# Replacements in a minibinder against Ralstonia immunity protein 22

The target was immunity protein 22 from Ralstonia, or possibly one domain of it.

Target sequence: MIDMGKDLKVSIWVGEFSDLDDLLQYVDVRYDDAGNLSNDFWRDIGIDWFDDDFREAALIDGRDLREEISEFSYGSSFADEVARDIGSDRKEGGSGIIMLYDFDYSARGCGGRSGRVRFVGSYDYRK

Starting minibinder, 92 residues: SEEEFEEYVERKLKFYNRQYKLSEEDFEELFEKAEELKEEFEEEYRELMREYGNEGSEEFKEEFGKIFEKHKVKLKNELKRELDKIRKRRRQ

The target site included a strand from R55 to L59, a loop carrying the acidic D52 and D53, and a loop formed by F72, S73 and Y74. Target helices contributed the hydrophobic L20 and L24 and the acidic E68 and E71.

The starting binder engaged the strand, loops and leucines through helix 1, while basic residues on helix 3 paired with target D21, D52 and D53. All structures and binding outcomes were computed predictions, with nothing measured experimentally. Each design was made from, and compared with, the best one so far, called the template.

## Design 1: R18->K

Once R18->K was introduced into binder helix 1, the predicted interaction with the target weakened. The arginine had hydrogen-bonded to the backbone of target L59 and lain against target E71, forming a salt bridge. Lysine keeps the charge but lacks the broad guanidinium group, so it may have served this arrangement less well. The variant could not be placed reliably enough to tell, and the template stayed.

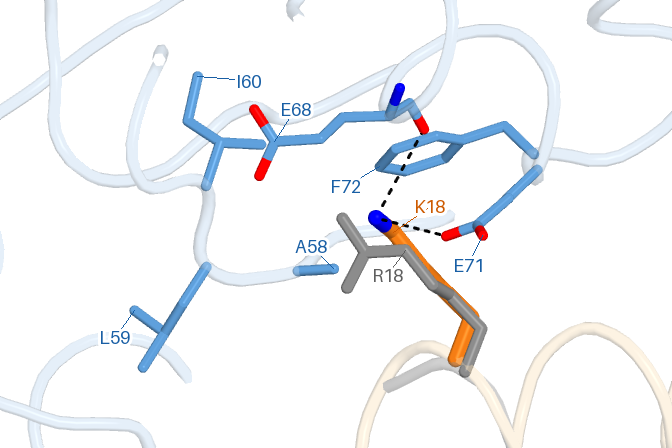
Binder R18->K near target L59, E68, E71 and F72, with the old side chain gray, the new one orange and target residues blue. These views use one predicted model apiece and draw its polar contacts as dashes; only those that persist from model to model count as bonds in the text.

## Design 2: E10->Y and Q19->L

Versus the template, the variant with E10->Y and Q19->L was predicted to be the weaker binder. Of these helix 1 residues, E10 had no persistent partner, while Q19 had hydrogen-bonded to the backbone of target A57. A leucine side chain cannot make that bond, a possible cost, but the binding mode was uncertain and the replacements were not separated. The pair was dropped.

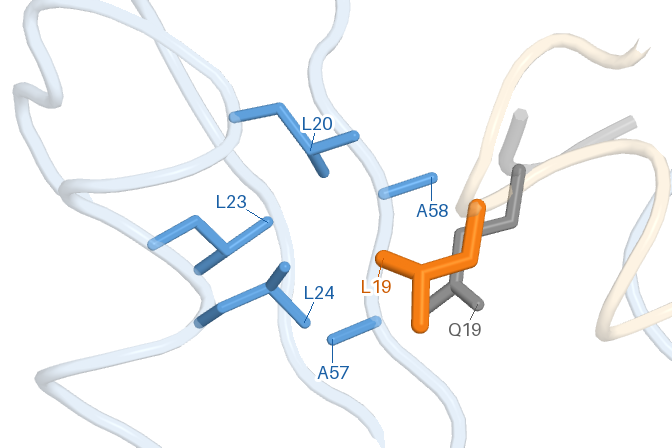
Binder Q19->L beside target L20, L23, L24 and A57.

## Design 3: E7->D, Q19->L and E47->K

Modelled binding with E7->D, Q19->L and E47->K trailed that of the template. Binder E7 in helix 1 and E47 in helix 2 had made no lasting target contact. The amide that linked binder Q19 to target A57 was again removed, though without a dependable model of the complex this remained only a suspected cause. The template was unchanged.

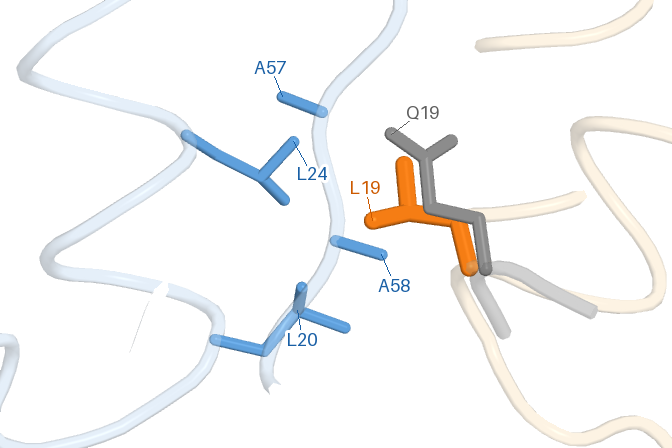
Binder Q19->L with target L20, L24, A57 and A58.

## Design 4: F15->H, R18->K and Q19->L

In the mutant combining F15->H, R18->K and Q19->L, predicted target binding was enhanced. Binder F15 had rested against target E56, A57 and F72; histidine stayed against E56 and hydrogen-bonded to the A57 backbone. Binder K18 kept the salt bridge to target E71, exchanged the backbone bond to L59 for one to E68, and packed against A58, E71 and F72. Binder L19 gave up the A57 bond and met target L20.

R18->K and Q19->L had both appeared in poorer designs, so context evidently mattered. Histidine may have taken over the bond to the target strand, freeing position 19 for hydrophobic contact. The combination became the template.

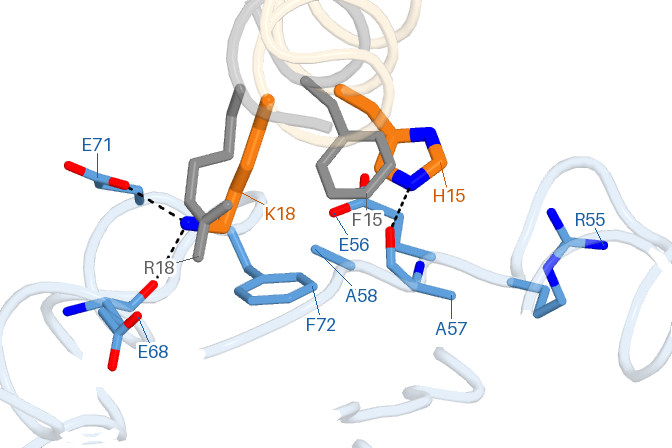
Binder R18->K and F15->H among target E56, A57, A58, E68, E71 and F72.

## Design 5: E4->Y and E10->Y

With E4->Y and E10->Y, the computed binding outlook was positive. Neither helix 1 position held a consistent target contact before or after, so contacts did not explain the gain. Removing negative charge might have helped against an acidic site. Both tyrosines were carried forward.

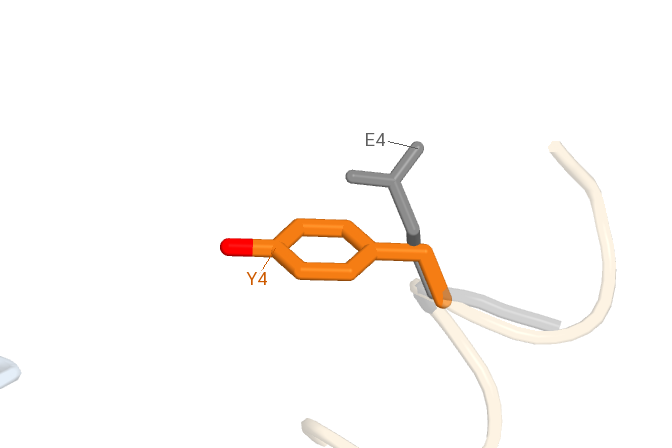
Binder E4->Y, with no target residue close enough to draw.

## Design 6: H15->E

The predicted verdict on H15->E was strongly destabilizing for binding. The histidine had lain against target E56 while bonding to the A57 backbone, and no credible bound arrangement emerged with glutamate. A carboxylate would probably be repelled by E56, and it cannot donate a hydrogen bond. The template kept H15.

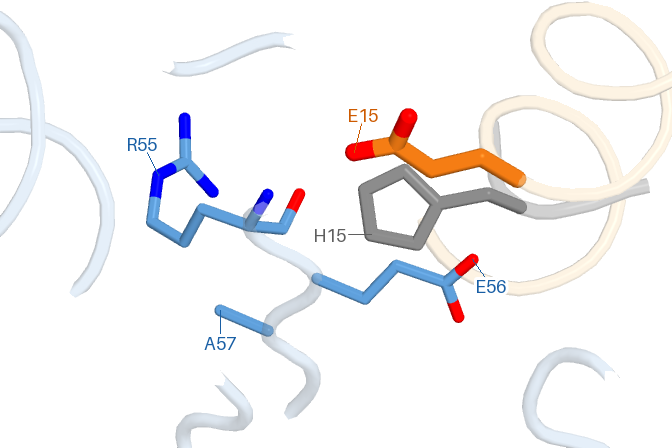
Binder H15->E next to target R55, E56 and A57.

## Design 7: K76->Y and R91->K

Once K76->Y and R91->K were introduced into helix 3, the modelled interaction weakened sharply. Binder K76 had formed salt bridges with target D52 and D53, and binder R91 with target D21. Tyrosine removed a positive charge facing the acidic loop, plausibly the more disruptive change, but it was not tried alone and the variant's placement was unresolved. Neither replacement was kept.

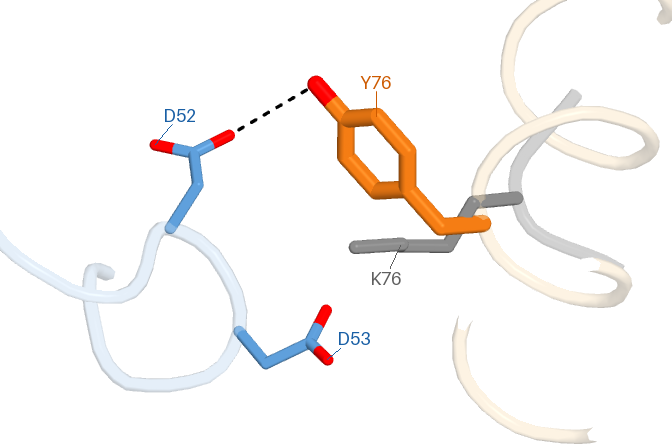
Binder K76->Y near target D52 and D53.

## Design 8: K14->E, H15->S and L19->E

Versus the template, the variant with K14->E, H15->S and L19->E was expected to be a far weaker binder. Binder position 14 lost its faint contact with target E71 and F72. The small S15 only grazed target E56 and lacked the A57 bond. Binder E19 left target L20 for L24 and a salt bridge with R55.

Elsewhere, binder R87 reached target L24, but binder R11 lost its salt bridge to target E56 and its packing against S73 and Y74. Added negative charge and reduced packing probably outweighed the new contacts. The template stood.

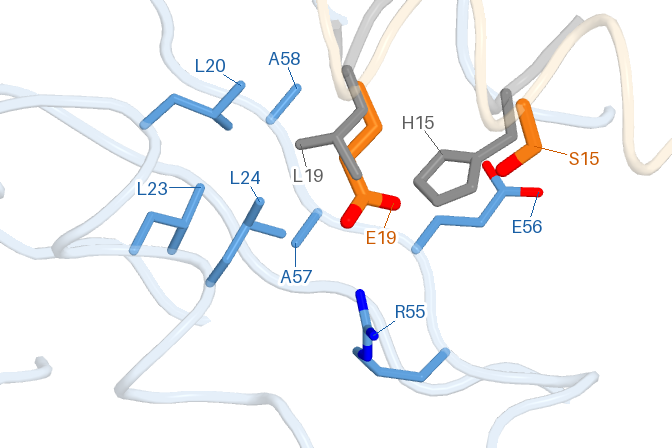
Binder L19->E and H15->S with target L20, L24, R55, E56 and A57.

## Design 9: E7->D, N17->K, E44->D and L83->I

Predicted binding with E7->D, N17->K, E44->D and L83->I surpassed that of the template. By this stage binder E7 had a hydrogen bond to target Y74; the shorter aspartate retained it and added a salt bridge to target K127. Binder Y10 settled against target S73 and Y74 and bonded to the Y74 backbone.

In exchange, binder R11 and K76 lost their salt bridges to target E56 and D52, respectively, and binder Y20 left target L24. Binder positions 17, 44 and 83 had no regular target partners, making D7 the likeliest contributor, although it was not isolated. All four replacements entered the template.

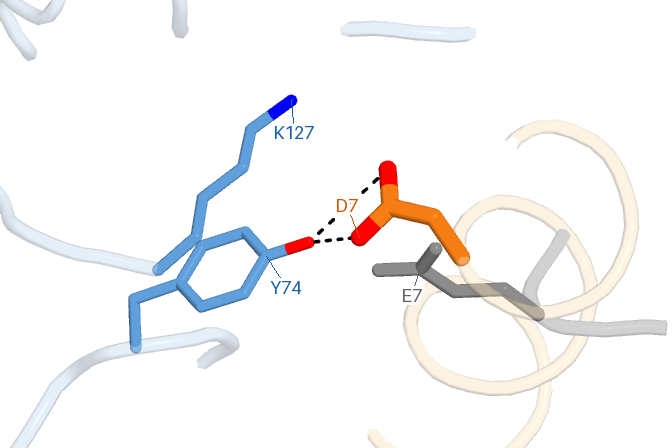
Binder E7->D beside target Y74 and K127.

## Design 10: Y4->F and H15->D

In the mutant carrying Y4->F and H15->D, computed target binding was greatly diminished. Binder Y4 had not steadily engaged the target, whereas H15 had contacted target E56 and A57. The new complex was too uncertain to interpret, but the result echoed H15->E and suggested that an acid beside target E56 was poorly tolerated. The design was set aside.

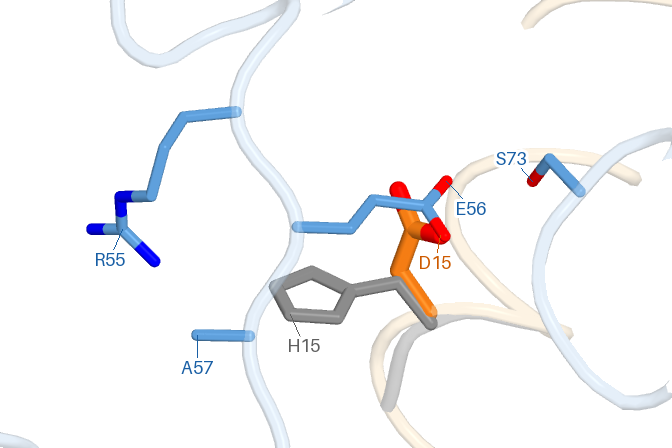
Binder H15->D, laid onto the earlier design's pose, near target R55, E56, A57 and S73.

## Design 11: L19->Y

For L19->Y, the predicted binding outlook was strongly negative. The leucine had nestled against target L20 and L24. Tyrosine instead contacted target L24, V27 and A57 and hydrogen-bonded to R55, while binder R11, Y20 and K76 also gained contacts. However, binder D7 lost target Y74 and K127, and binder Y10 lost target S73. The larger ring may have shifted helix 1 at the expense of its earlier turns. L19 was retained.

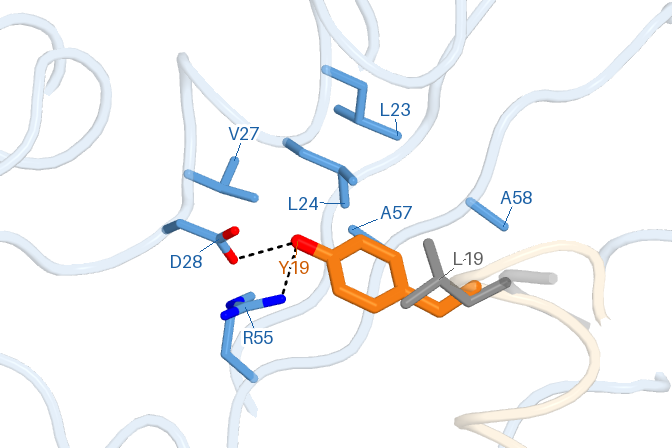
Binder L19->Y among target L24, V27, R55 and A57.

## Design 12: Y4->E and D7->E

The modelled verdict on Y4->E with D7->E was destabilizing for binding. Neither restored glutamate held on to the target, so the links from binder position 7 to target Y74 and K127 vanished. Binder Y10 also released target S73 and Y74. Renewed contacts from binder Y20 to target L24, and from binder R87 and R91 to target D21, apparently did not compensate. The template remained.

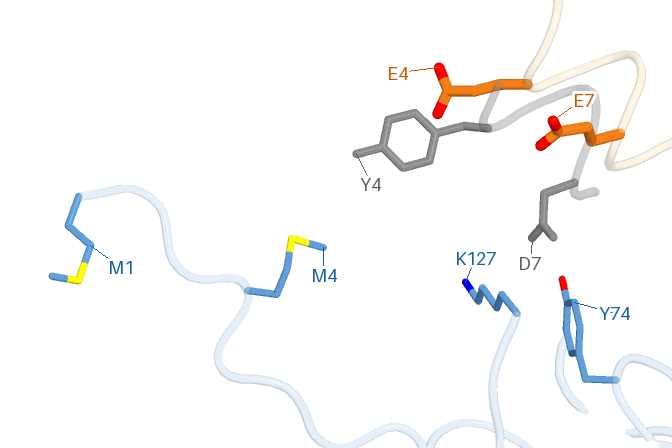
Binder D7->E and Y4->E with target M1, M4, Y74 and K127.

## Design 13: R91->A

Once R91->A was introduced, the predicted interaction persisted essentially unaltered. This helix 3 arginine had paired with target D21 in the starting design but had no stable partner in the template, and alanine found none either. Its charge seemed dispensable here. With no clear gain, the template kept R91.

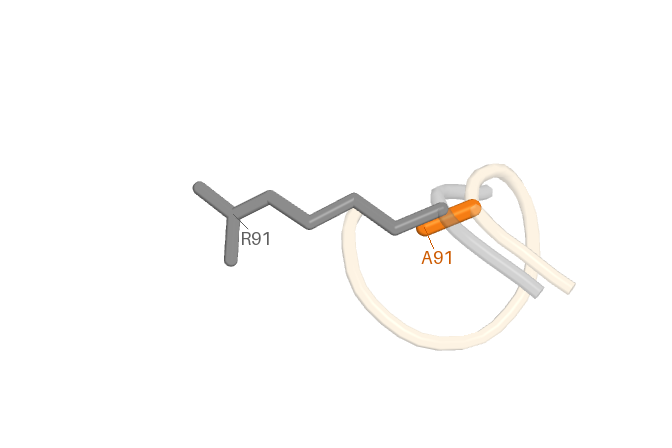
Binder R91->A, with no target residue near enough to show.

## Design 14: D7->L and H15->Y

Versus the template, the variant with D7->L and H15->Y was computed to be the weaker binder. Binder Y15 preserved the contact with target E56 and the A57 backbone bond, and also leaned on A57. Binder L7, being nonpolar, could not reproduce the bonds to target Y74 and K127. Binder Y10 again came off target S73 and Y74, although binder R87 paired with target D21. The losses pointed toward position 7 without clearing Y15, and both replacements were discarded.

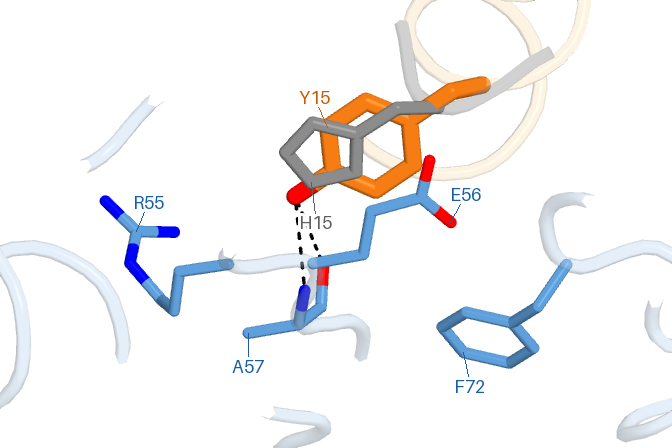
Binder H15->Y beside target R55, E56, A57 and F72.

## Design 15: Y8->F

Predicted binding by the Y8->F variant surpassed that of the template. Either ring at this helix 1 position lay against target D53. The tyrosine had hydrogen-bonded to D53 in the starting design but no longer did so in the template. Removing an unused hydroxyl may have lowered the cost of shedding water, though the contacts themselves showed no difference. F8 was carried forward.

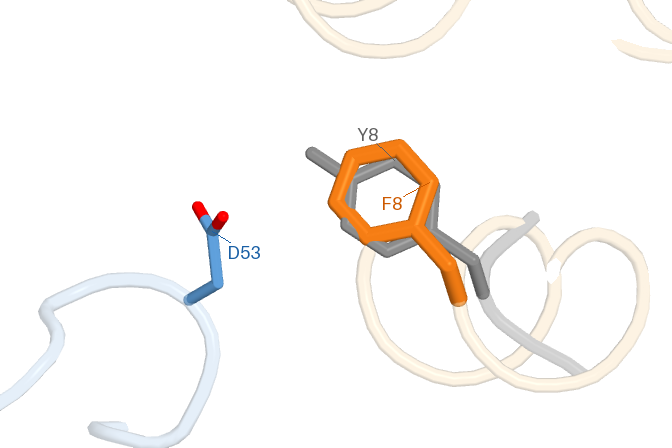
Binder Y8->F next to target D53.

## Design 16: D7->Y and R87->W

In the mutant with D7->Y and R87->W, modelled target binding was severely diminished. Binder Y7 lost the aspartate's bonds to target Y74 and K127, and binder Y10 lost its hold on target S73 and Y74. On helix 3, W87 packed against target L20, which arginine had only brushed. Binder R11 and K76 regained salt bridges to target E56 and D52. The losses around target Y74 seemed to matter more, and the template was kept.

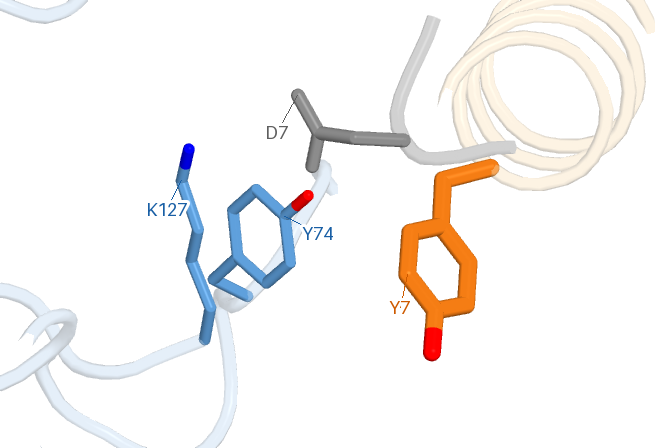
Binder D7->Y near target Y74 and K127.

## Design 17: Y10->E, H15->E and Y20->N

With Y10->E, H15->E and Y20->N, the computed binding outlook was strongly negative. The replacements removed rings that had met target S73 and Y74, the strand at E56 and A57, and L20, respectively. No trustworthy pose was obtained. H15->E alone had been very damaging in an earlier template and might have sufficed here, so the other replacements could not be judged. None was adopted.

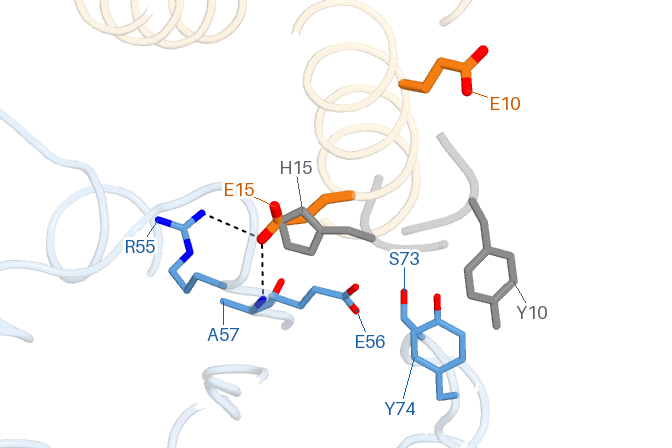
Binder H15->E and Y10->E with target E56, A57, S73 and Y74.

## The resulting binder

Design 15 was the best overall, with a confidently modelled interface and far better predicted binding than the start. It carried E4->Y, E7->D, Y8->F, E10->Y, F15->H, N17->K, R18->K, Q19->L, E44->D and L83->I.

Final sequence: SEEYFEDFVYRKLKHYKKLYKLSEEDFEELFEKAEELKEEFEEDYRELMREYGNEGSEEFKEEFGKIFEKHKVKLKNELKREIDKIRKRRRQ

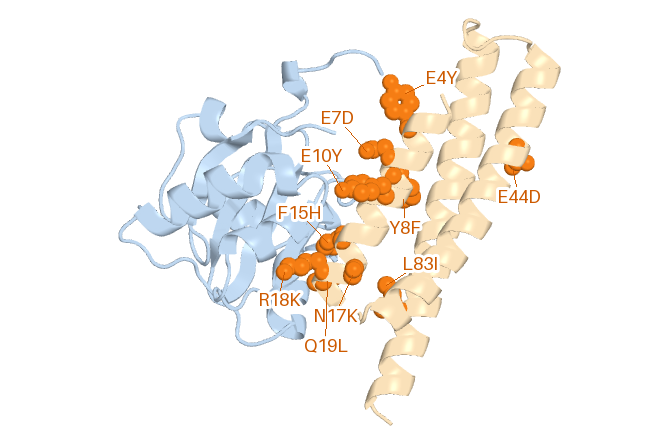
The whole final complex, with the target pale blue, the binder pale orange and side chains that differ from the start as orange spheres.

## What this target wanted from a binder

The predictions favored an interface carried mainly by binder helix 1. Histidine at position 15 bonded to the backbone of target A57, in combination with lysine at 18 facing target E71 and a compact hydrophobic leucine at 19 against target L20 and L24. Earlier in the helix, they favored a short acid at 7 for target Y74 and K127, tyrosine at 10 against target S73 and Y74, and phenylalanine over tyrosine at 8. In support, binder R11 lay against target F54, S73 and Y74, binder Y20 met target L20, and binder K12, K72 and K76 supplied positive charge around target D53.

The predictions argued most directly against an acid at binder position 15 and tyrosine at 19. Replacing binder D7 or K76 was also disfavored, though only tested alongside other changes. New contacts elsewhere did not rescue designs that loosened their hold on the target's Y74 loop, and a replacement disfavored alone could still belong to a favored combination.